The target was eL18, a protein of the large ribosomal subunit, and the binder was a 121-residue nanobody. The structures, like the effect of each sequence change, were inferred by computation rather than measured.

Target sequence: MTNQVVIRMAKDLKSASAKNDAPIWAKLAEYALKPSIARRDINLNKIAKLTKENDTVVFPGKVLGTGNVPHKITLCSFSISNSAATKIIENGGKLISYSELIEQNPTGKGVVLLG

Starting nanobody: EVQLVESGGGLVQPGGSLTLSCAASGFTFSRNQMAWYRQAPGKKRELVAGITSDGFTVYADSVKGRFTISRDNAKNSVYLQMNSLRAEDTAVYYCAATIYSRGGRYAPMYWGQGTLVTVSS

Numbering ran sequentially along each chain, without an antibody scheme. The site centred on a target helix bearing A85, T86 and I89 and a strand bearing K94 and L95, with K72, E100 and E103 around them. Each trial modified the best design so far, the incumbent, and was compared with it.

## Trial 1: D54I/V58Y

Both mutations lay in the binder's CDR2, where D54 grazed target S97 and V58 rested against A85 and I89. The D54I/V58Y form was predicted to grip the target less tightly and was set aside. It could not be placed reliably on the target. Tyrosine may have crowded the helix, but the two mutations were not separated.

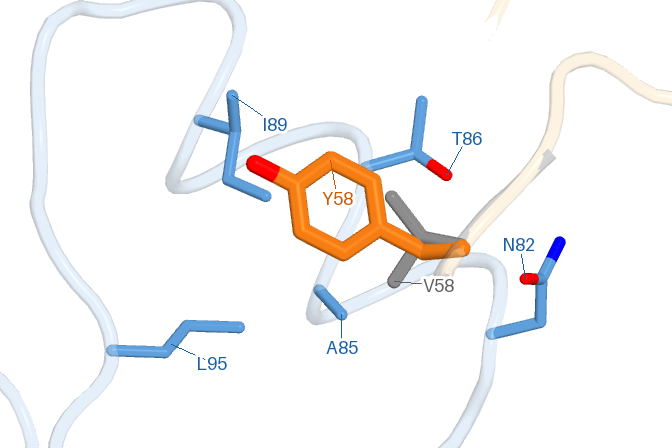
V58Y overlaid on the incumbent's pose, with the old side chain gray, the new one orange, and target A85, T86 and I89 blue. Throughout, dashed lines are the polar contacts of just the one model drawn; the text counts only contacts that most of the models share.

## Trial 2: Q33E

In CDR1, binder Q33 lay against target I89 and K94 and hydrogen-bonded to the backbone of G93 and L95. The predicted outcome of Q33E was a loss of binding, so glutamine stayed. No dependable arrangement emerged. Glutamate has glutamine's shape but lacks its amide hydrogen-bond donor, which the target backbone probably required.

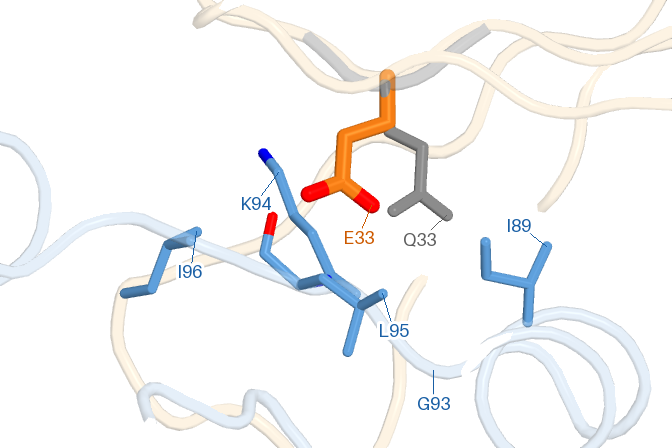
Q33E overlaid on the incumbent's pose, beside target I89, G93, K94 and L95.

## Trial 3: S53H

Binder S53, in CDR2, hydrogen-bonded to target E100. With S53H, binding was expected to decrease, and the variant was dropped. Its contacts were uncertain, although the larger ring may have fitted poorly in the space serine occupied.

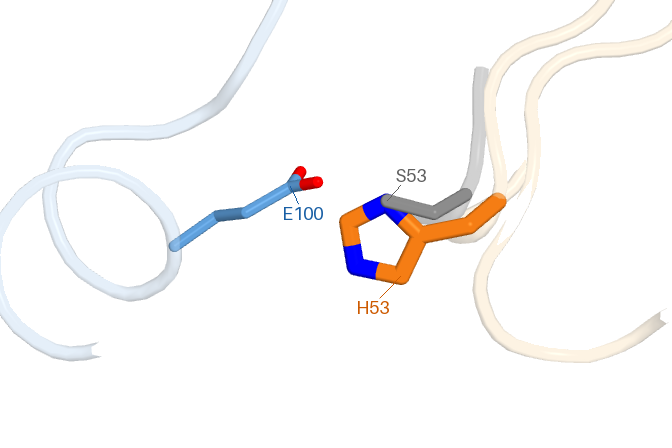
S53H with target E100.

## Trial 4: T98D

In CDR3, binder T98 made only light contact with target G92, G93 and K94. Against the incumbent, T98D was predicted to bind more weakly and was not kept. Its position on the target was unresolved. Despite the nearby lysine, a carboxylate may have been costly to bury beside the target backbone.

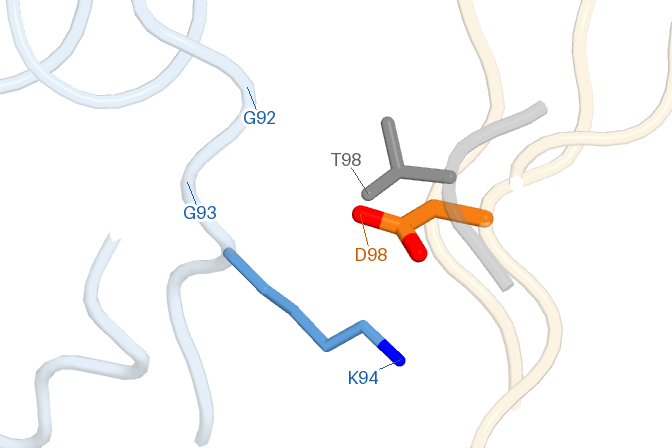
T98D with target G92, G93 and K94.

## Trial 5: R31E

Binder R31, in CDR1, formed a salt bridge with target E103. The computed outcome of R31E for target engagement was a loss, and arginine remained. No reliable complex was obtained, but reversing the charge plausibly turned attraction into repulsion.

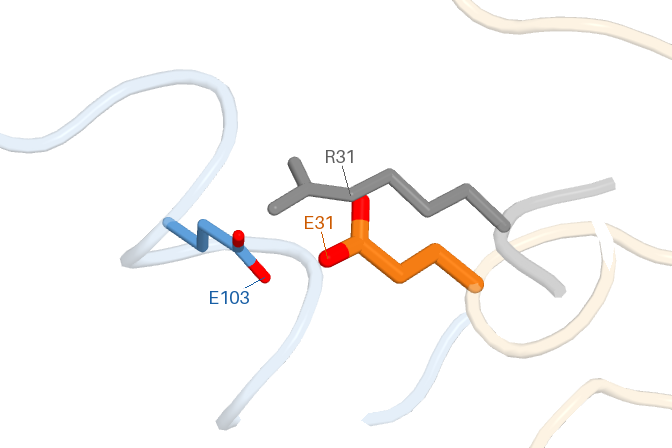
R31E with target E103.

## Trial 6: T98E

This mutation put a longer acid at binder T98, which brushed target G92, G93 and K94. The T98E form was predicted to hold the target less tightly and was discarded. Its contacts could not be assigned. That both acids fared poorly suggested a problem of charge more than reach.

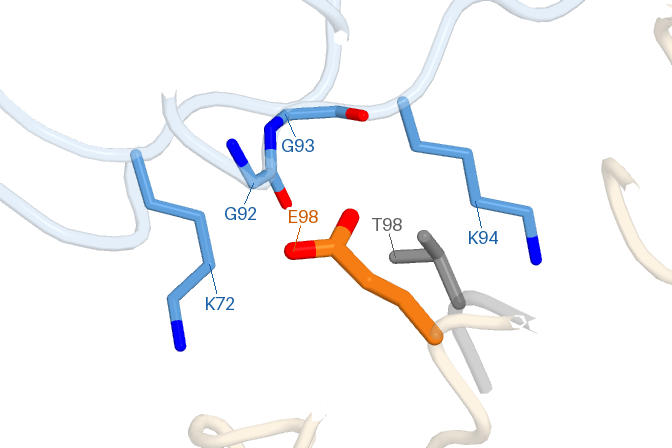
T98E overlaid on the incumbent's pose, near target K72, G92, G93 and K94.

## Trial 7: Q33T/A107N

Binder Q33 bonded to the target backbone at G93 and L95, while A107 in CDR3 used its own backbone to bond to target K72. Q33T/A107N brought a predicted loss of binding, leaving the starting design in place. The variant had no trustworthy placement. Threonine may have been too short to replace glutamine, although A107N could also have contributed.

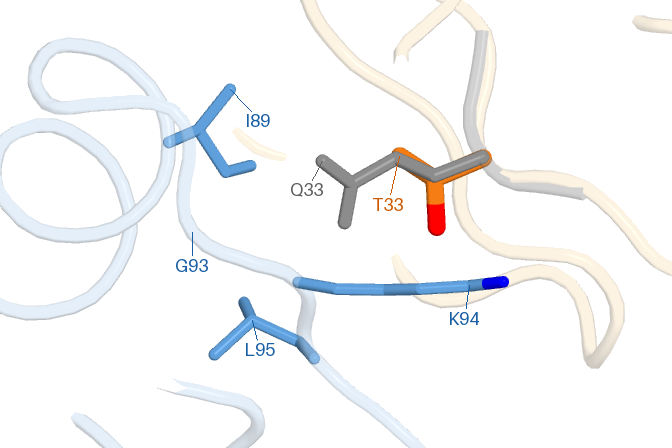
Q33T overlaid on the incumbent's pose, beside target I89, G93, K94 and L95.

## Trial 8: F56L

In CDR2, binder F56 packed against target I80. With F56L, binding was expected to increase greatly, and this variant became the incumbent.

Leucine only skimmed target I80, N82, A85 and L95. Elsewhere, binder V58 took over from L47 in packing against target T86, binder T98 gained a backbone hydrogen bond to K94, and binder Y59 lost one to N82. Leucine's own contacts hardly explained so large a gain. Removing the rigid ring may instead have let the surrounding interface settle more favorably.

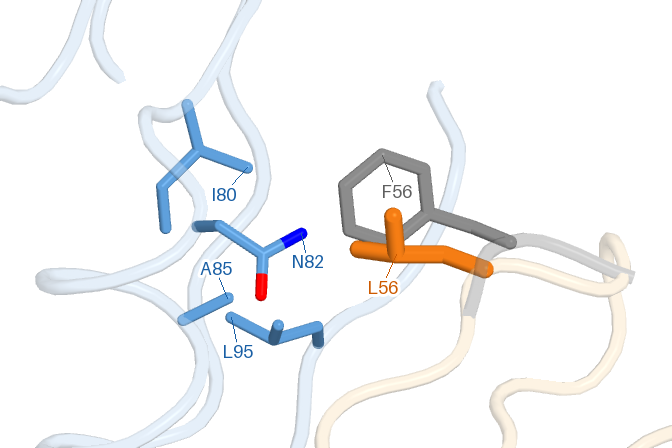
F56L with target I80, N82, A85 and L95.

## Trial 9: Y106N

Binder Y106, in CDR3, leaned on target N54 and K72. Y106N and the incumbent were about equivalent in predicted binding, so tyrosine was retained. Asparagine kept the contact with K72 but not N54, suggesting that the aromatic ring contributed little.

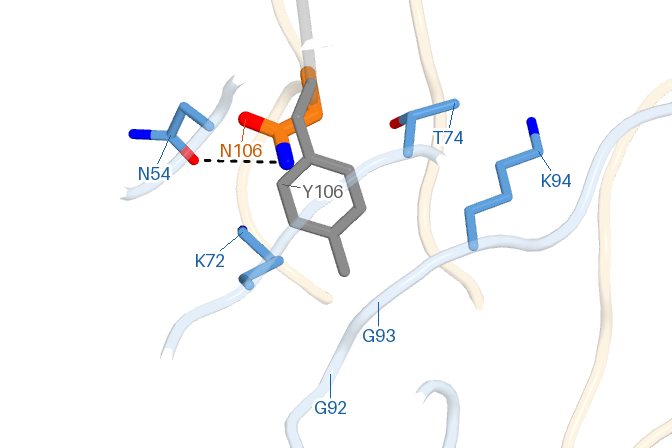
Y106N with target residues including N54, K72 and T74.

## Trial 10: Q33E

With F56L in place, binder Q33 still packed against target I89 and K94 and bonded to the G93 and L95 backbone. The predicted outcome of Q33E for engagement was a large loss, and it was rejected. Again no reliable complex emerged, consistent with a continuing need for the amide donor.

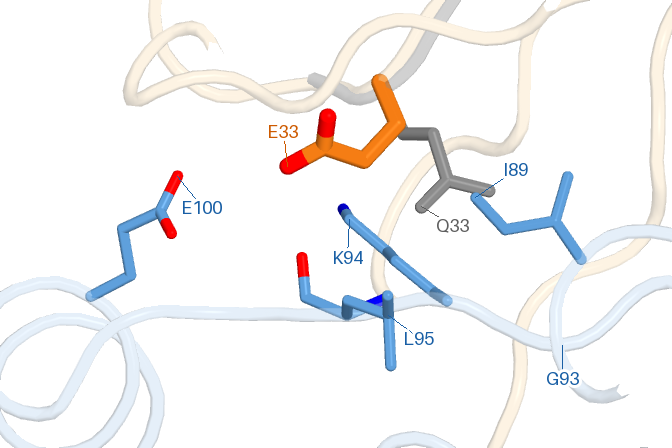
Q33E overlaid on the incumbent's pose, near target I89, G93, K94, L95 and E100.

## Trial 11: Q33L

Q33L placed a nonpolar side chain where the binder's glutamine both packed and hydrogen-bonded. This form was predicted to grip the target far less tightly and was not adopted. Its geometry was uncertain, but the result suggested that hydrophobic packing could not replace the bonds to target G93 and L95.

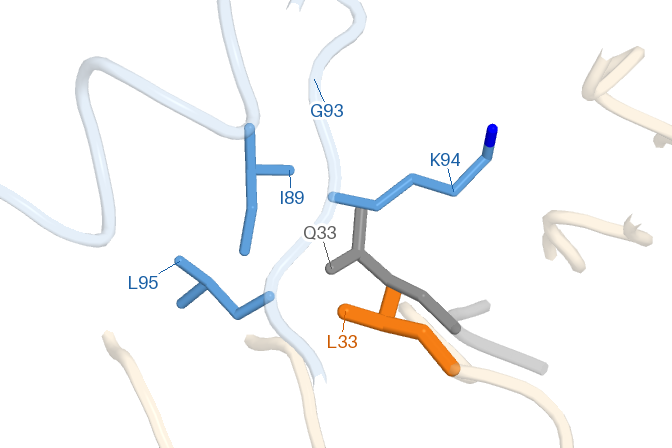
Q33L with target I89, G93, K94 and L95.

## Trial 12: N32E/G104H

Binder N32, in CDR1, hydrogen-bonded to target K94, and the backbone of G104, in CDR3, bonded to target T56. The outcome of N32E/G104H was a predicted gain in binding, and both mutations joined F56L in the incumbent.

E32 formed a salt bridge with K94, whereas H104 made no persistent target contact. Pairing the lysine with a full negative charge was a plausible source of the gain, but neither mutation was tested alone.

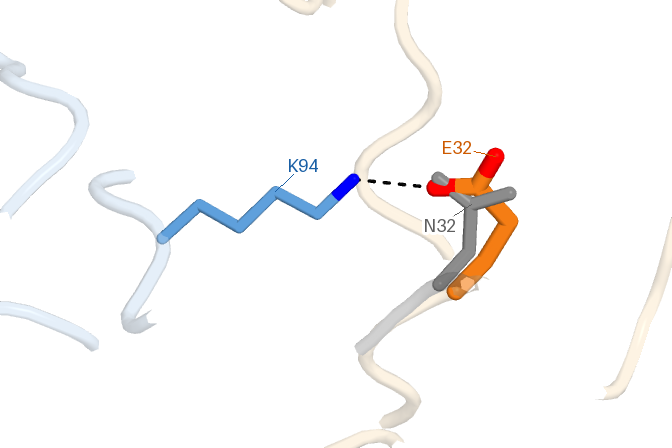
N32E with target K94.

## Trial 13: Q33N

Q33N shortened by one methylene the binder side chain that bonded to target G93 and L95. Binding was expected to fall sharply relative to the incumbent, which was retained. The variant could not be positioned with confidence. Since asparagine preserved the amide, reach appeared to matter as well as chemistry.

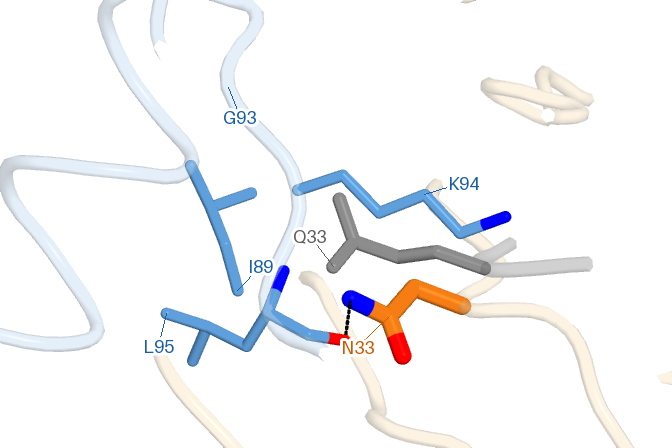
Q33N with target I89, G93, K94 and L95.

## Trial 14: Q33L

Leucine again replaced binder Q33, now next to E32, at its contact with target I89, G93, K94 and L95. Compared with the incumbent, Q33L was far weaker in predicted binding and was dropped. No dependable structure resulted, and the neighboring acid apparently could not compensate for the missing amide.

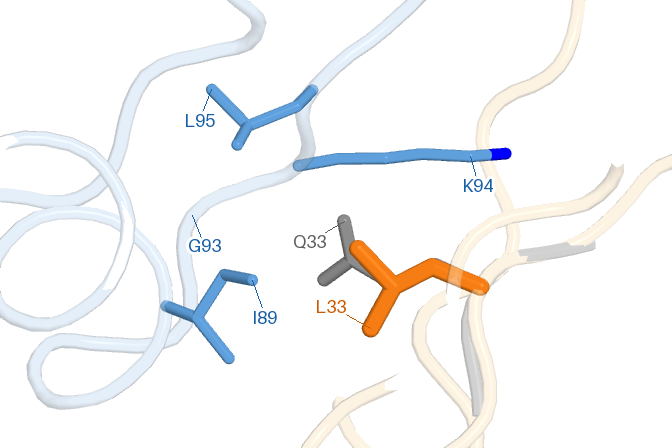
Q33L overlaid on the incumbent's pose, beside target I89, G93, K94 and L95.

## Trial 15: R31S/Q33E

Binder R31 paired with target E103, while Q33 bonded to the target backbone. For R31S/Q33E, the computed outcome was a large loss of engagement, and neither mutation was kept. The new contacts were unresolved. Q33E alone had already been damaging, so the effect of R31S could not be judged.

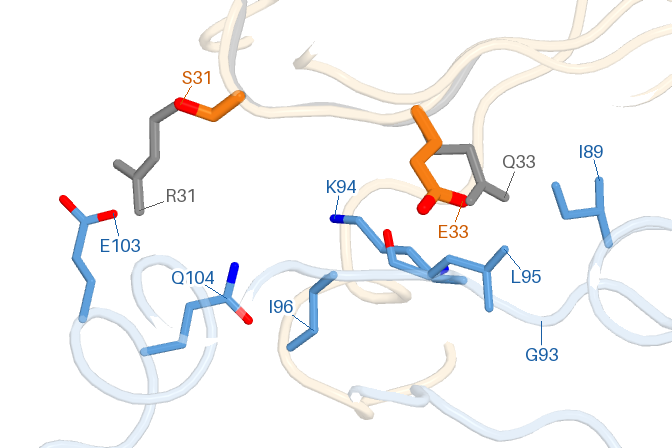
R31S/Q33E overlaid on the incumbent's pose, near target I89, G93, K94, L95 and E103.

## Trial 16: P108D

In CDR3, binder P108 made glancing contact with target K72. The P108D form was predicted to grip the target far more tightly and became the incumbent.

Aspartate formed a salt bridge with K72. Binder Y100 also gained packing against target I96, as did binder R102 against Q104. Around target E100, the binder lost the S53 hydrogen bond, and E32 replaced D54 as the nearby like charge. The new ion pair probably anchored CDR3, although removing proline may also have let the loop adjust.

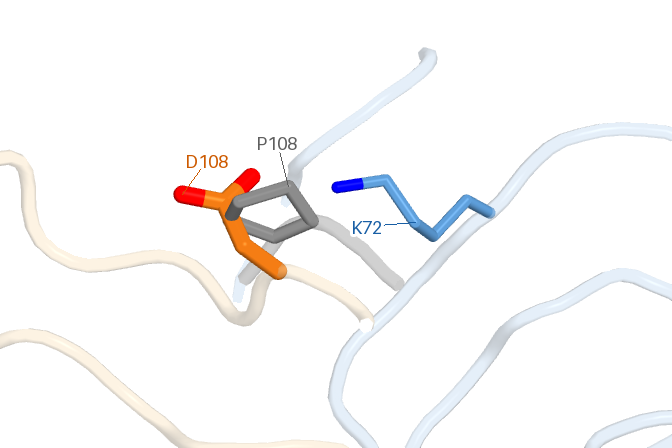
P108D with target K72.

## Trial 17: Q33E

In the incumbent carrying P108D, binder Q33 retained its packing and its bonds to target G93 and L95. The predicted outcome of Q33E was a large loss of binding, and the incumbent stood. No reliable placement was found. Even with salt bridges added elsewhere, the interface seemed to depend on glutamine.

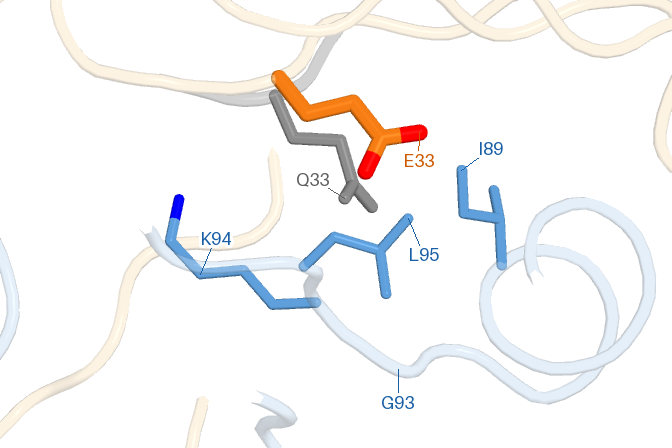
Q33E overlaid on the incumbent's pose, beside target I89, G93, K94 and L95.

## The resulting design

The best design was N32E/F56L/G104H/P108D, predicted to bind far better than the start through a confidently modelled interface.

Its sequence: EVQLVESGGGLVQPGGSLTLSCAASGFTFSREQMAWYRQAPGKKRELVAGITSDGLTVYADSVKGRFTISRDNAKNSVYLQMNSLRAEDTAVYYCAATIYSRGHRYADMYWGQGTLVTVSS

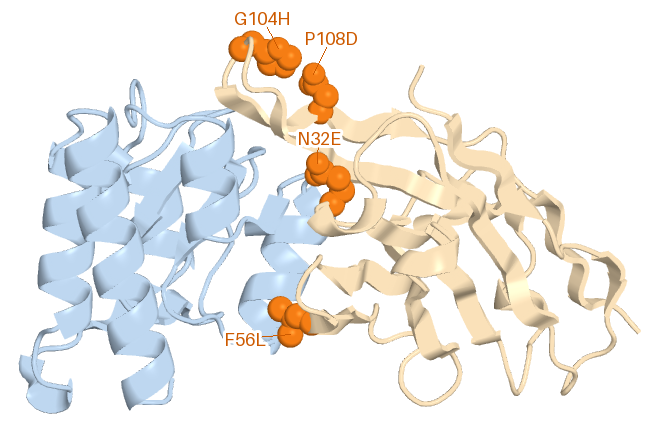
The whole final complex, with the target pale blue, the binder pale orange and the side chains differing from the start as orange spheres.

Above all, the predictions favored glutamine at binder position 33, whose amide reached the backbone of target G93 and L95. They also favored complementary charges: binder R31 opposite target E103, D108 opposite K72 and, less certainly, E32 opposite K94. Leucine suited position 56 better than phenylalanine. Binder L47 and V58 supplied nonpolar packing around target I89, and Y100 lay across K94, I96 and their neighbors, although none of these binder residues was varied alone. The ring at position 106 appeared dispensable.

The predictions argued against an acidic, shorter or nonpolar replacement for Q33, acids at positions 31 and 98, histidine at 53, and the D54I/V58Y combination.